# Designing a nanobody against aspartate 1-decarboxylase

The surface in question on bacterial aspartate 1-decarboxylase combines a short helical patch with a strand and nearby loops toward the end of the chain. It mixes charged and hydrophobic side chains. The binder is a 113-residue nanobody. All structures and binding effects here are model predictions, not experimental findings.

Target sequence: MFRTMLKSKIHRATVTQADLHYVGSVTVDEDLLDAADLLPGEQVAIVDITNGARLETYVIPGRRGSGVIGINGAAAHLVHPGDLVILISYGQMDDAEARAYRPKVVHVDADNKIVELTADPTTAAPGTAGAPVPNPLAATPA

Starting binder: EVQLVESGGGVVQPGGSLRLSCVASRISVSGRYMAWYRQTPGNQRDWLATILKGDRTQYADSVKGRFTVSRDNAKNTVYLQMNSLRPEDTALYYCRDLDDGYWGQGTLVTVSS

Here is the predicted structure of the unmutated complex.
């Protein structure tokens, strides 16, 4: 049996640019792609925390170390520079892999610098700007 | 069990330098994302610097140009070189393994005016 599982996310990143006239995609600093285990062309979901928009697109590499999160194409109607977003990737995993897999959750600061990696998608990283309040209804981690 | 042990803290005059060390056991620092934080009383821990898998480095604006993170894989140690220290750098300094979330115990740095 195969399951669609959270593979990785880049949590509460700041959108740095948006351009309606570029080919539809999201440009992501290669340091963030590496930390989130994202390949060029890989599908991601984008959730805009600032305004509630949700969309799907694919990643293209941005200049390494730039902090770029660039929203390209029609998605720029929904997602704007300065917005906080979550980039989410999923993987197809067999049952054994799914039970053992530890997702990669990349936490960043306001300049999209990597300040935390976790395997727990519910844990807020210490010291990050705009960090979410922990979910009080979530199960206590083992 | 995994341990991160910071050392090298102490009292230093403004403008001075210190090098902090973080010795890891039961994990290898090689190929890991490692970071330094600091904490003043009554405040959250502030991120300072991360060393990435390819030994690329990222710094908070407050320390960029003054602090340098590095590692010595043979000694299983991460360093924070702190130059041009200021009284506002007085804090408890923590090493962290970002891959698994382990923290060290902290080492105190006091910059006296």
């Amino acid at each position: 049996m195969f399951r669609t599982m959270l593979k990785s996310k880049i949590h509460r990143a700041t959108v740095t640019q948006a351009d309606l006239h570029y080919v539809g995609s999201v440009t992501v600093d290669e340091d963030l792609l590496d930390a989130a285990d994202l390949l060029p062309g890989e599908q991601v979901a984008i959730v805009d925390i600032t305004n509630g928009a949700r969309l799907e697109t694919y990643v293209i590499p941005g200049r390494r170390g730039s902090g770029v999160i660039g929203i390209n194409g029609a998605a720029a109607h929904l997602v704007h520079p300065g917005d906080l977003v979550i980039l989410i990737s999923y993987g197809q995993m067999d049952d054994a892999e799914a039970r053992a897999y530890r997702p990669k959750v990349v936490h960043v600061d306001a300049d999209n610098k990597i300040v935390e990696l976790t395997a727990d998608p519910t844990t807020a990283a210490p010291g990050t700007a705009g960090a979410p309040v922990p979910n009080p209804l979530a199960a206590t981690p083992a | 069990e995994v341990q991160l042990v910071e050392s090298g803290g102490g009292v230093v005059q403004p403008g001075g330098s210190l090098r902090l060390s973080c010795v890891a056991s039961r994990i290898s620092v090689s190929g890991r994302y490692m970071a330094w934080y600091r904490q003043t009383p009554g405040n959250q821990r502030d991120w300072l610097a991360t060393i990435l898998k390819g030994d690329r480095t990222q710094y908070a604006d407050s320390v960029k140009g003054r602090f340098t993170v590095s590692r010595d894989n043979a000694k299983n140690t991460v360093y924070l070189q702190m130059n041009s220290l200021r009284p506002e750098d007085t804090a408890l300094y923590y090493c962290r393994d970002l891959d698994d979330g382990y923290w060290g115990q902290g080492t105190l740095v006091t910059v006296s005016s």

Numbering runs sequentially along each chain and follows no antibody scheme. Each variant is built on the current lead, the best design so far, and compared with it.

## 1. Position 99

The first substitution is D to T at position 99, in CDR3. The starting design has no reliable placement on the target, so D99 has no contacts to describe.

Following this substitution, predicted binding is enhanced, and the variant becomes the current lead. T99 only grazes target L117. That explains little, though removing a negative charge may help near this partly acidic surface.

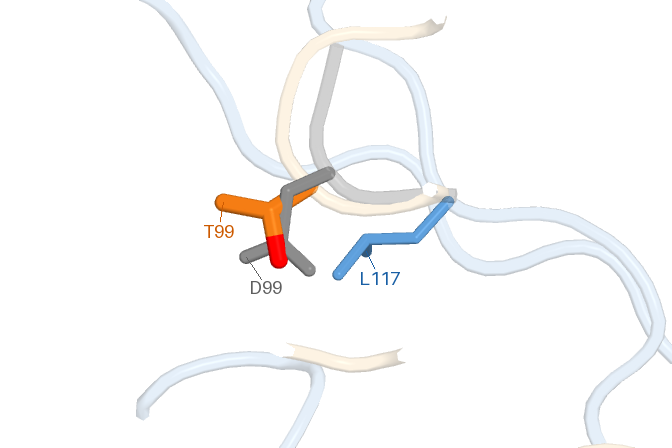
D to T at position 99 beside target L117, with the old side chain gray, the new one orange and target residues blue. Only one of the repeated predictions is pictured each time, with dashes for its possible hydrogen bonds; the text counts only contacts that most of the models share.

## 2. Position 35

Next comes A to I at position 35, in CDR1. The binder's alanine makes no consistent contact with the target.

This is flagged as a predicted affinity loss, so the alanine stays. I35 brushes target E116, and binder L98 gains contact with target L117. These contacts do not explain the loss.

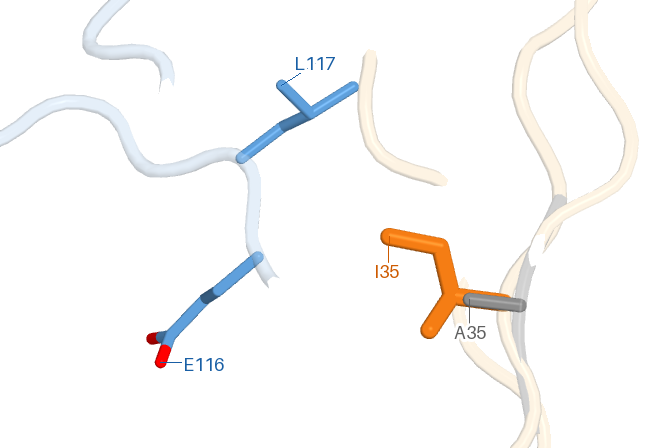
A to I at position 35 near target E116 and L117, with the old binder laid onto the new pose.

## 3. Positions 59 and 98

This variant pairs Y to T at position 59, in CDR2, with L to P at position 98, in CDR3. The backbone of Y59 hydrogen-bonds to target K113, while L98 rests against target E116.

The modelled interface binds about as well as before, and neither substitution is kept. T59 and P98 preserve those contacts, and binder Q58 now leans on target I114. A backbone bond needs no particular side chain, which may explain the tolerance at 59.

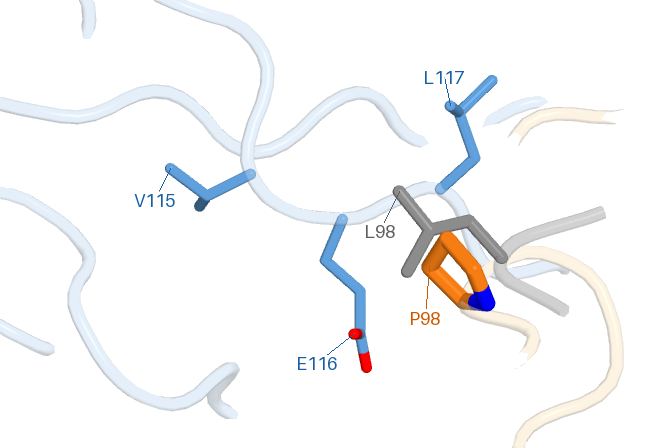
L to P at position 98, with target V115, E116 and L117.

## 4. Positions 33 and 98

Here Y to F at position 33, in CDR1, accompanies L to T at position 98. Y33 lies against target A35 and L117, and L98 against target E116.

Predicted affinity stands far above that of the current lead, and both substitutions are carried forward. F33 adds target I114 to its contacts. T98 still meets E116 and also hydrogen-bonds to the backbone of target L117. Binder Y37 moves its hydrogen bond from the backbone of target V115 to that of P126. Binder T50 moves its own from target I114 to V115, against which it also packs, and binder L52 leaves target D31.

Dropping a hydroxyl may suit the hydrophobic patch, while adding one at 98 may satisfy exposed backbone. Neither substitution can be credited alone.

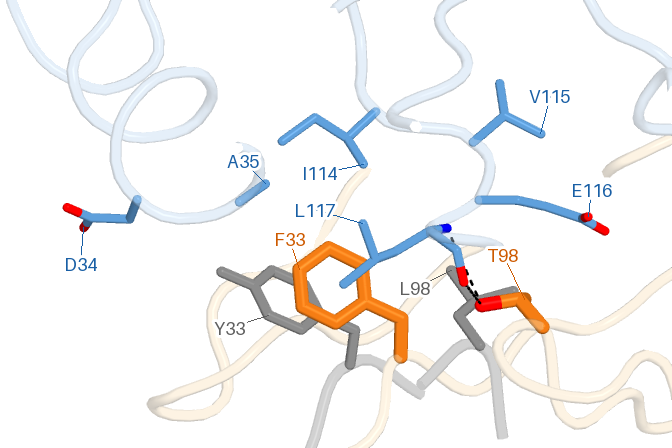
Y to F at position 33 and L to T at position 98, with target D34, A35 and I114 through L117.

## 5. Positions 58 and 98

The substitutions are Q to F at position 58, in CDR2, and T to H at position 98. Q58 lies against target K113 and I114 and hydrogen-bonds to the I114 backbone. T98 touches target E116 and bonds to the L117 backbone.

The predicted call is greatly reduced binding, and both are discarded. The binder no longer has a reliable placement. Either ring could crowd the strand or break a backbone bond, and this variant cannot separate them.

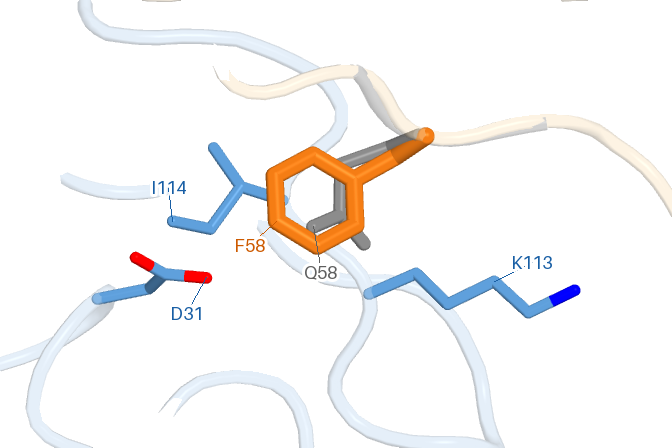
Q to F at position 58 near target D31, K113 and I114, with the variant laid onto the earlier pose.

## 6. Positions 56 and 100

This variant combines R to N at position 56, in CDR2, with D to A at position 100, in CDR3. R56 forms a salt bridge with target D31, despite sitting near the like-charged target R64. D100 forms one with target R102.

Introducing the pair sharply decreases predicted affinity, so the current lead stands. No dependable binding position emerges. Losing the salt bridges is the likely cause, though their separate shares are unknown.

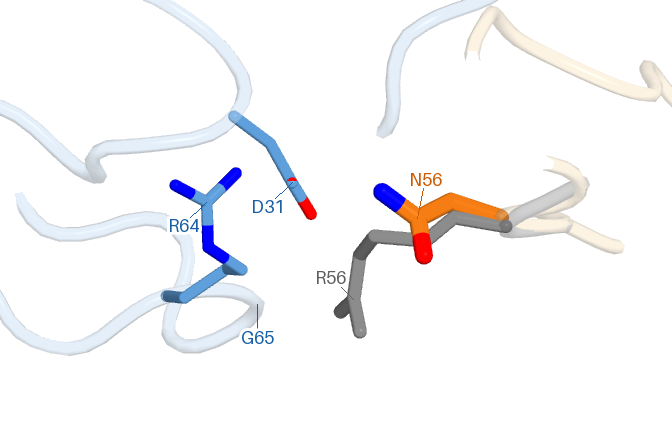
R to N at position 56 near target D31, R64 and G65, with the variant laid onto the earlier pose.

## 7. Position 31

The substitution is G to N at position 31, in CDR1. The binder's G31 has no persistent target contact.

Following it, computed binding is essentially unaltered, and glycine stays. N31 also stays clear of the target, which probably explains the indifference. Binder K64 is no longer close to target K113, with no evident benefit.

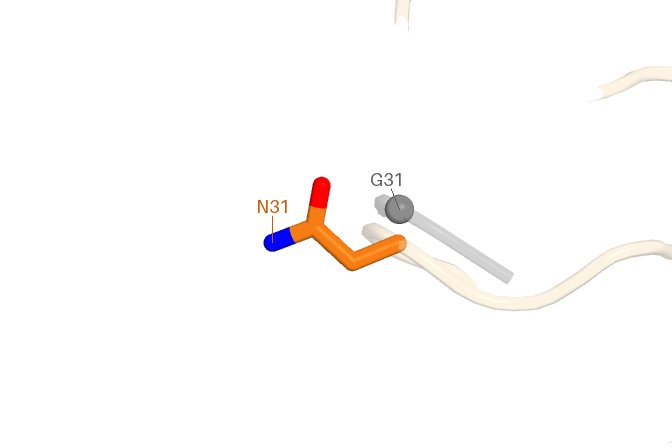
G to N at position 31, with no target residue close enough to draw.

## 8. Position 35

A to I at position 35 returns, now alongside binder F33 and T98. Here the alanine just grazes target V115.

This is flagged as a predicted affinity gain, and the variant becomes the current lead. I35 settles against target E116 and L117, and the pose shifts. Binder F33 reaches target D34. Binder Y37 trades its hydrogen bonds to target E116 and the P126 backbone for the V115 backbone, while binder T50 switches from the V115 backbone to that of I114.

Isoleucine plausibly fills space along the strand. Since it was unfavorable in variant 2, its value appears to depend on its neighbors and the pose.

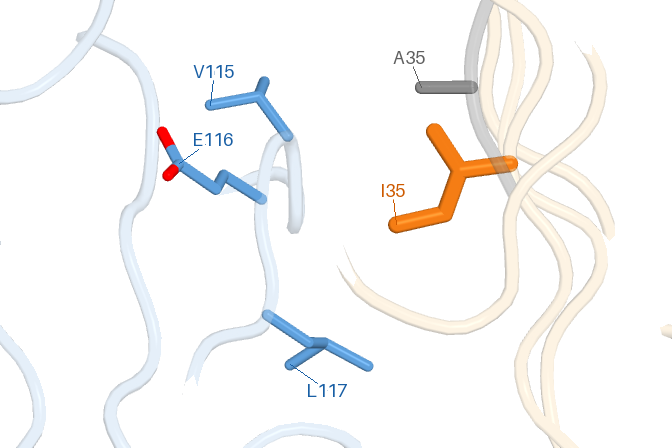
A to I at position 35, with target V115, E116 and L117.

## 9. Position 99

T to D at position 99 restores the starting residue. T99 now rests against target E116 and hydrogen-bonds to it, while pairing backbone to backbone with target L117.

For this variant, the modelled interface binds far worse, so threonine stays. D99 holds no lasting contact, binder I35 loses target L117, and binder D100 no longer rests against target T118. Aspartate probably repels E116 where threonine can donate a hydrogen bond, which also fits variant 1.

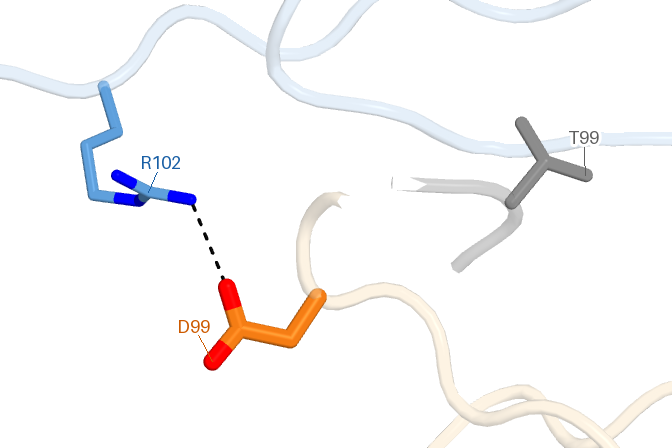
T to D at position 99 with target R102, the old binder laid onto the new pose.

## 10. Position 33

Next is F to P at position 33. The binder's F33 spans target D34, A35, I114 and L117.

Predicted affinity stands about level with that of the current lead, which keeps F33. Proline touches only L117, while binder L52 picks up target I114. That compensation may explain why the aromatic ring seems dispensable.

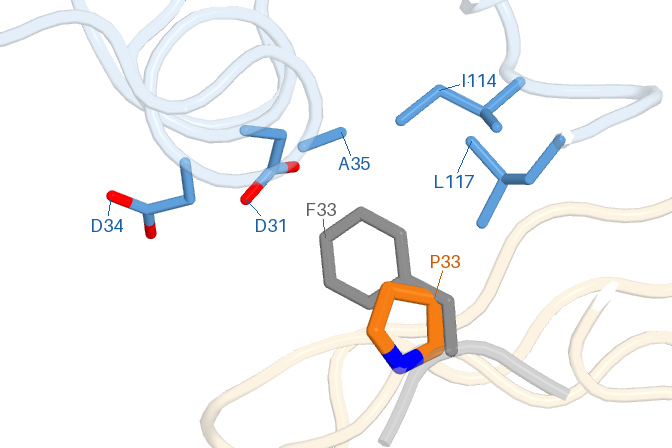
F to P at position 33, with target D31, D34, A35, I114 and L117.

## 11. Position 58

Q to F at position 58 is now tested alone. Q58 lies along target K113 and hydrogen-bonds to the backbone of target I114.

The predicted call is much weaker binding, and glutamine stays. As in variant 5, the binder's placement becomes uncertain, so this substitution suffices to unsettle it. Phenylalanine is bulkier and cannot replace the amide's hydrogen bond, and either difference could be responsible.

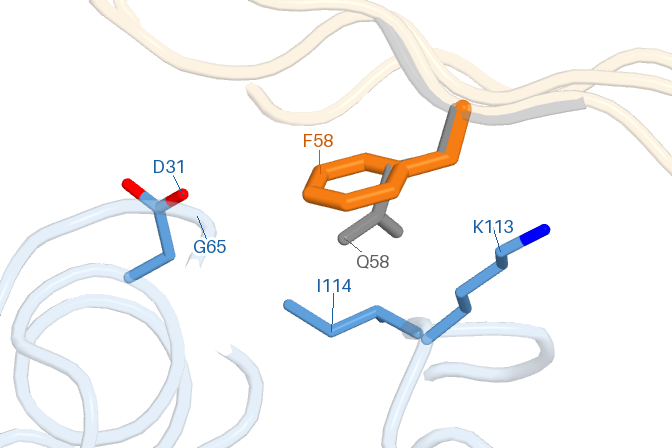
Q to F at position 58 near target D31, G65, K113 and I114, with the variant laid onto the earlier pose.

## 12. Position 59

The substitution is Y to F at position 59. Y59 engages target K113 through its own backbone.

Introducing phenylalanine leaves predicted affinity about unchanged, and it is not kept. The backbone bond survives, as it does with threonine, suggesting that this side chain matters little.

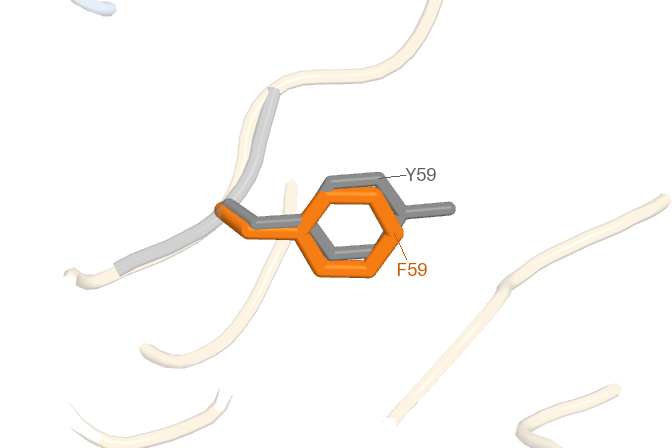
Y to F at position 59, with no target residue close enough to draw.

## 13. Position 100

This variant makes D to W at position 100. D100 forms a salt bridge with target R102, rests against and hydrogen-bonds to target T118, and bonds to the backbone of target A119.

Following the substitution, predicted binding is greatly reduced, so aspartate stays. W100 merely lies against R102. Binder T98 gains contact with target L117, but binder T99 loses its hold on E116 and L117. A large ring apparently cannot replace the carboxylate's polar network, and it disturbs its neighbor too.

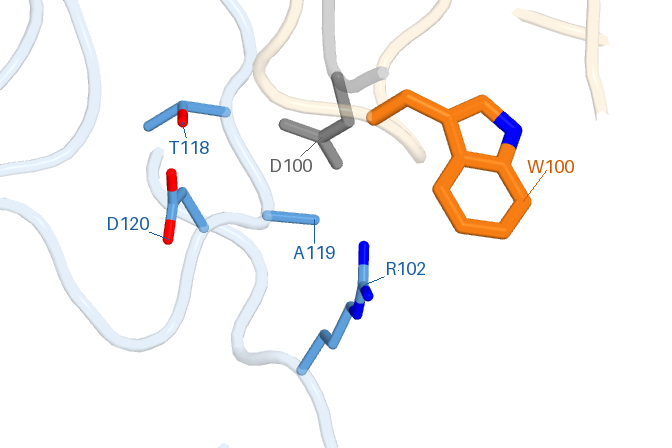
D to W at position 100, with target R102, T118, A119 and D120.

## 14. Position 52

Next comes L to H at position 52, in CDR2. L52 sits against target D31.

This is flagged as a large predicted affinity loss, and leucine stays. The binder finds no trustworthy placement, leaving no new contacts to interpret. A rigid, polar ring may fit poorly here.

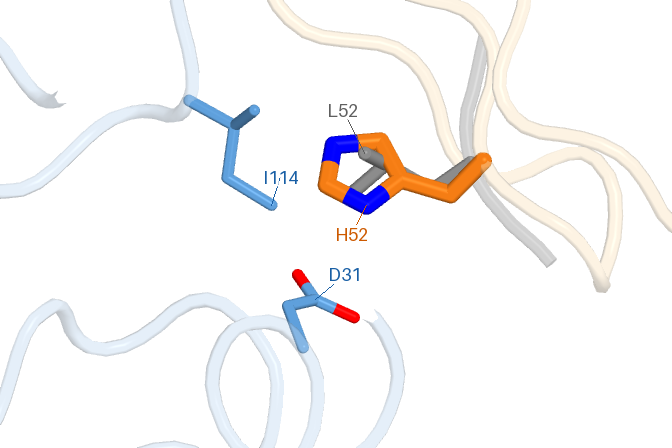
L to H at position 52, with target D31 and I114.

## 15. Position 100

The substitution is D to Y at position 100, replacing the side chain that links target R102, T118 and A119.

For this variant, the modelled interface binds far worse, and the current lead stands. Y100 only skims R102. Binder I35 loses target L117, and binder T99 loses target E116. Binder L52 gains target I114, and binder D61 forms a salt bridge with target K113 while nearing the like-charged target D111. As with tryptophan, and perhaps alanine, losing the small acid is the likely problem.

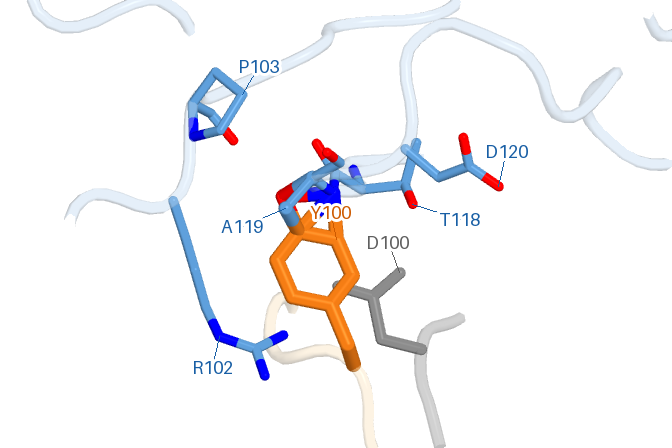
D to Y at position 100, with target R102, P103, T118, A119 and D120.

## What this target wants from a binder

The best design is variant 8, carrying Y to F at position 33, A to I at position 35, L to T at position 98 and D to T at position 99. Its predicted binding is far better than the start's, and its interface is modelled with confidence.

Final binder: EVQLVESGGGVVQPGGSLRLSCVASRISVSGRFMIWYRQTPGNQRDWLATILKGDRTQYADSVKGRFTVSRDNAKNTVYLQMNSLRPEDTALYYCRDTTDGYWGQGTLVTVSS

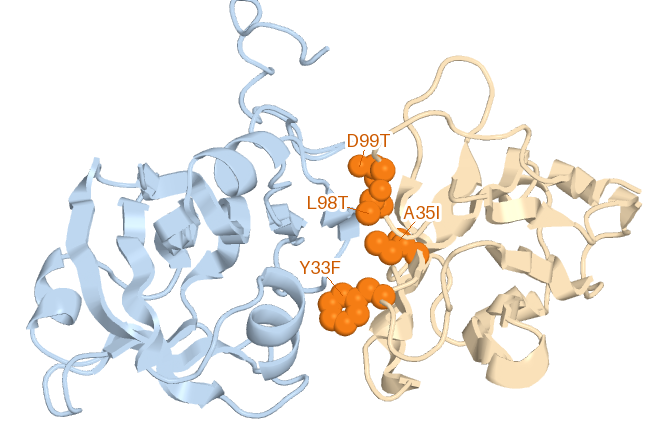
The final complex, with the target pale blue, the binder pale orange and side chains that differ from the start as orange spheres.

The predictions favor a binder that follows the target strand from K113 to T118. Binder Y37, T50, Q58 and T99 hydrogen-bond to its backbone, and binder W47 covers target K113 and V115. Of these positions, the tested ones favor glutamine at 58 and neutral threonine at 99, beside target E116.

Complementary charges flank this strand. The predictions strongly favor aspartate at binder position 100, facing target R102. Binder R56, facing target D31, also looks worth keeping, although it is never changed alone.

Nonpolar side chains fill in between, with leucine favored at binder position 52 and isoleucine at 35 once F33 and T98 are present. Those two are supported only as a pair, and position 33 also accepts proline. Positions 31 and 59 tolerate the substitutions tried. The predictions argue against aspartate at 99, phenylalanine at 58, histidine at 52 and large aromatic rings at 100.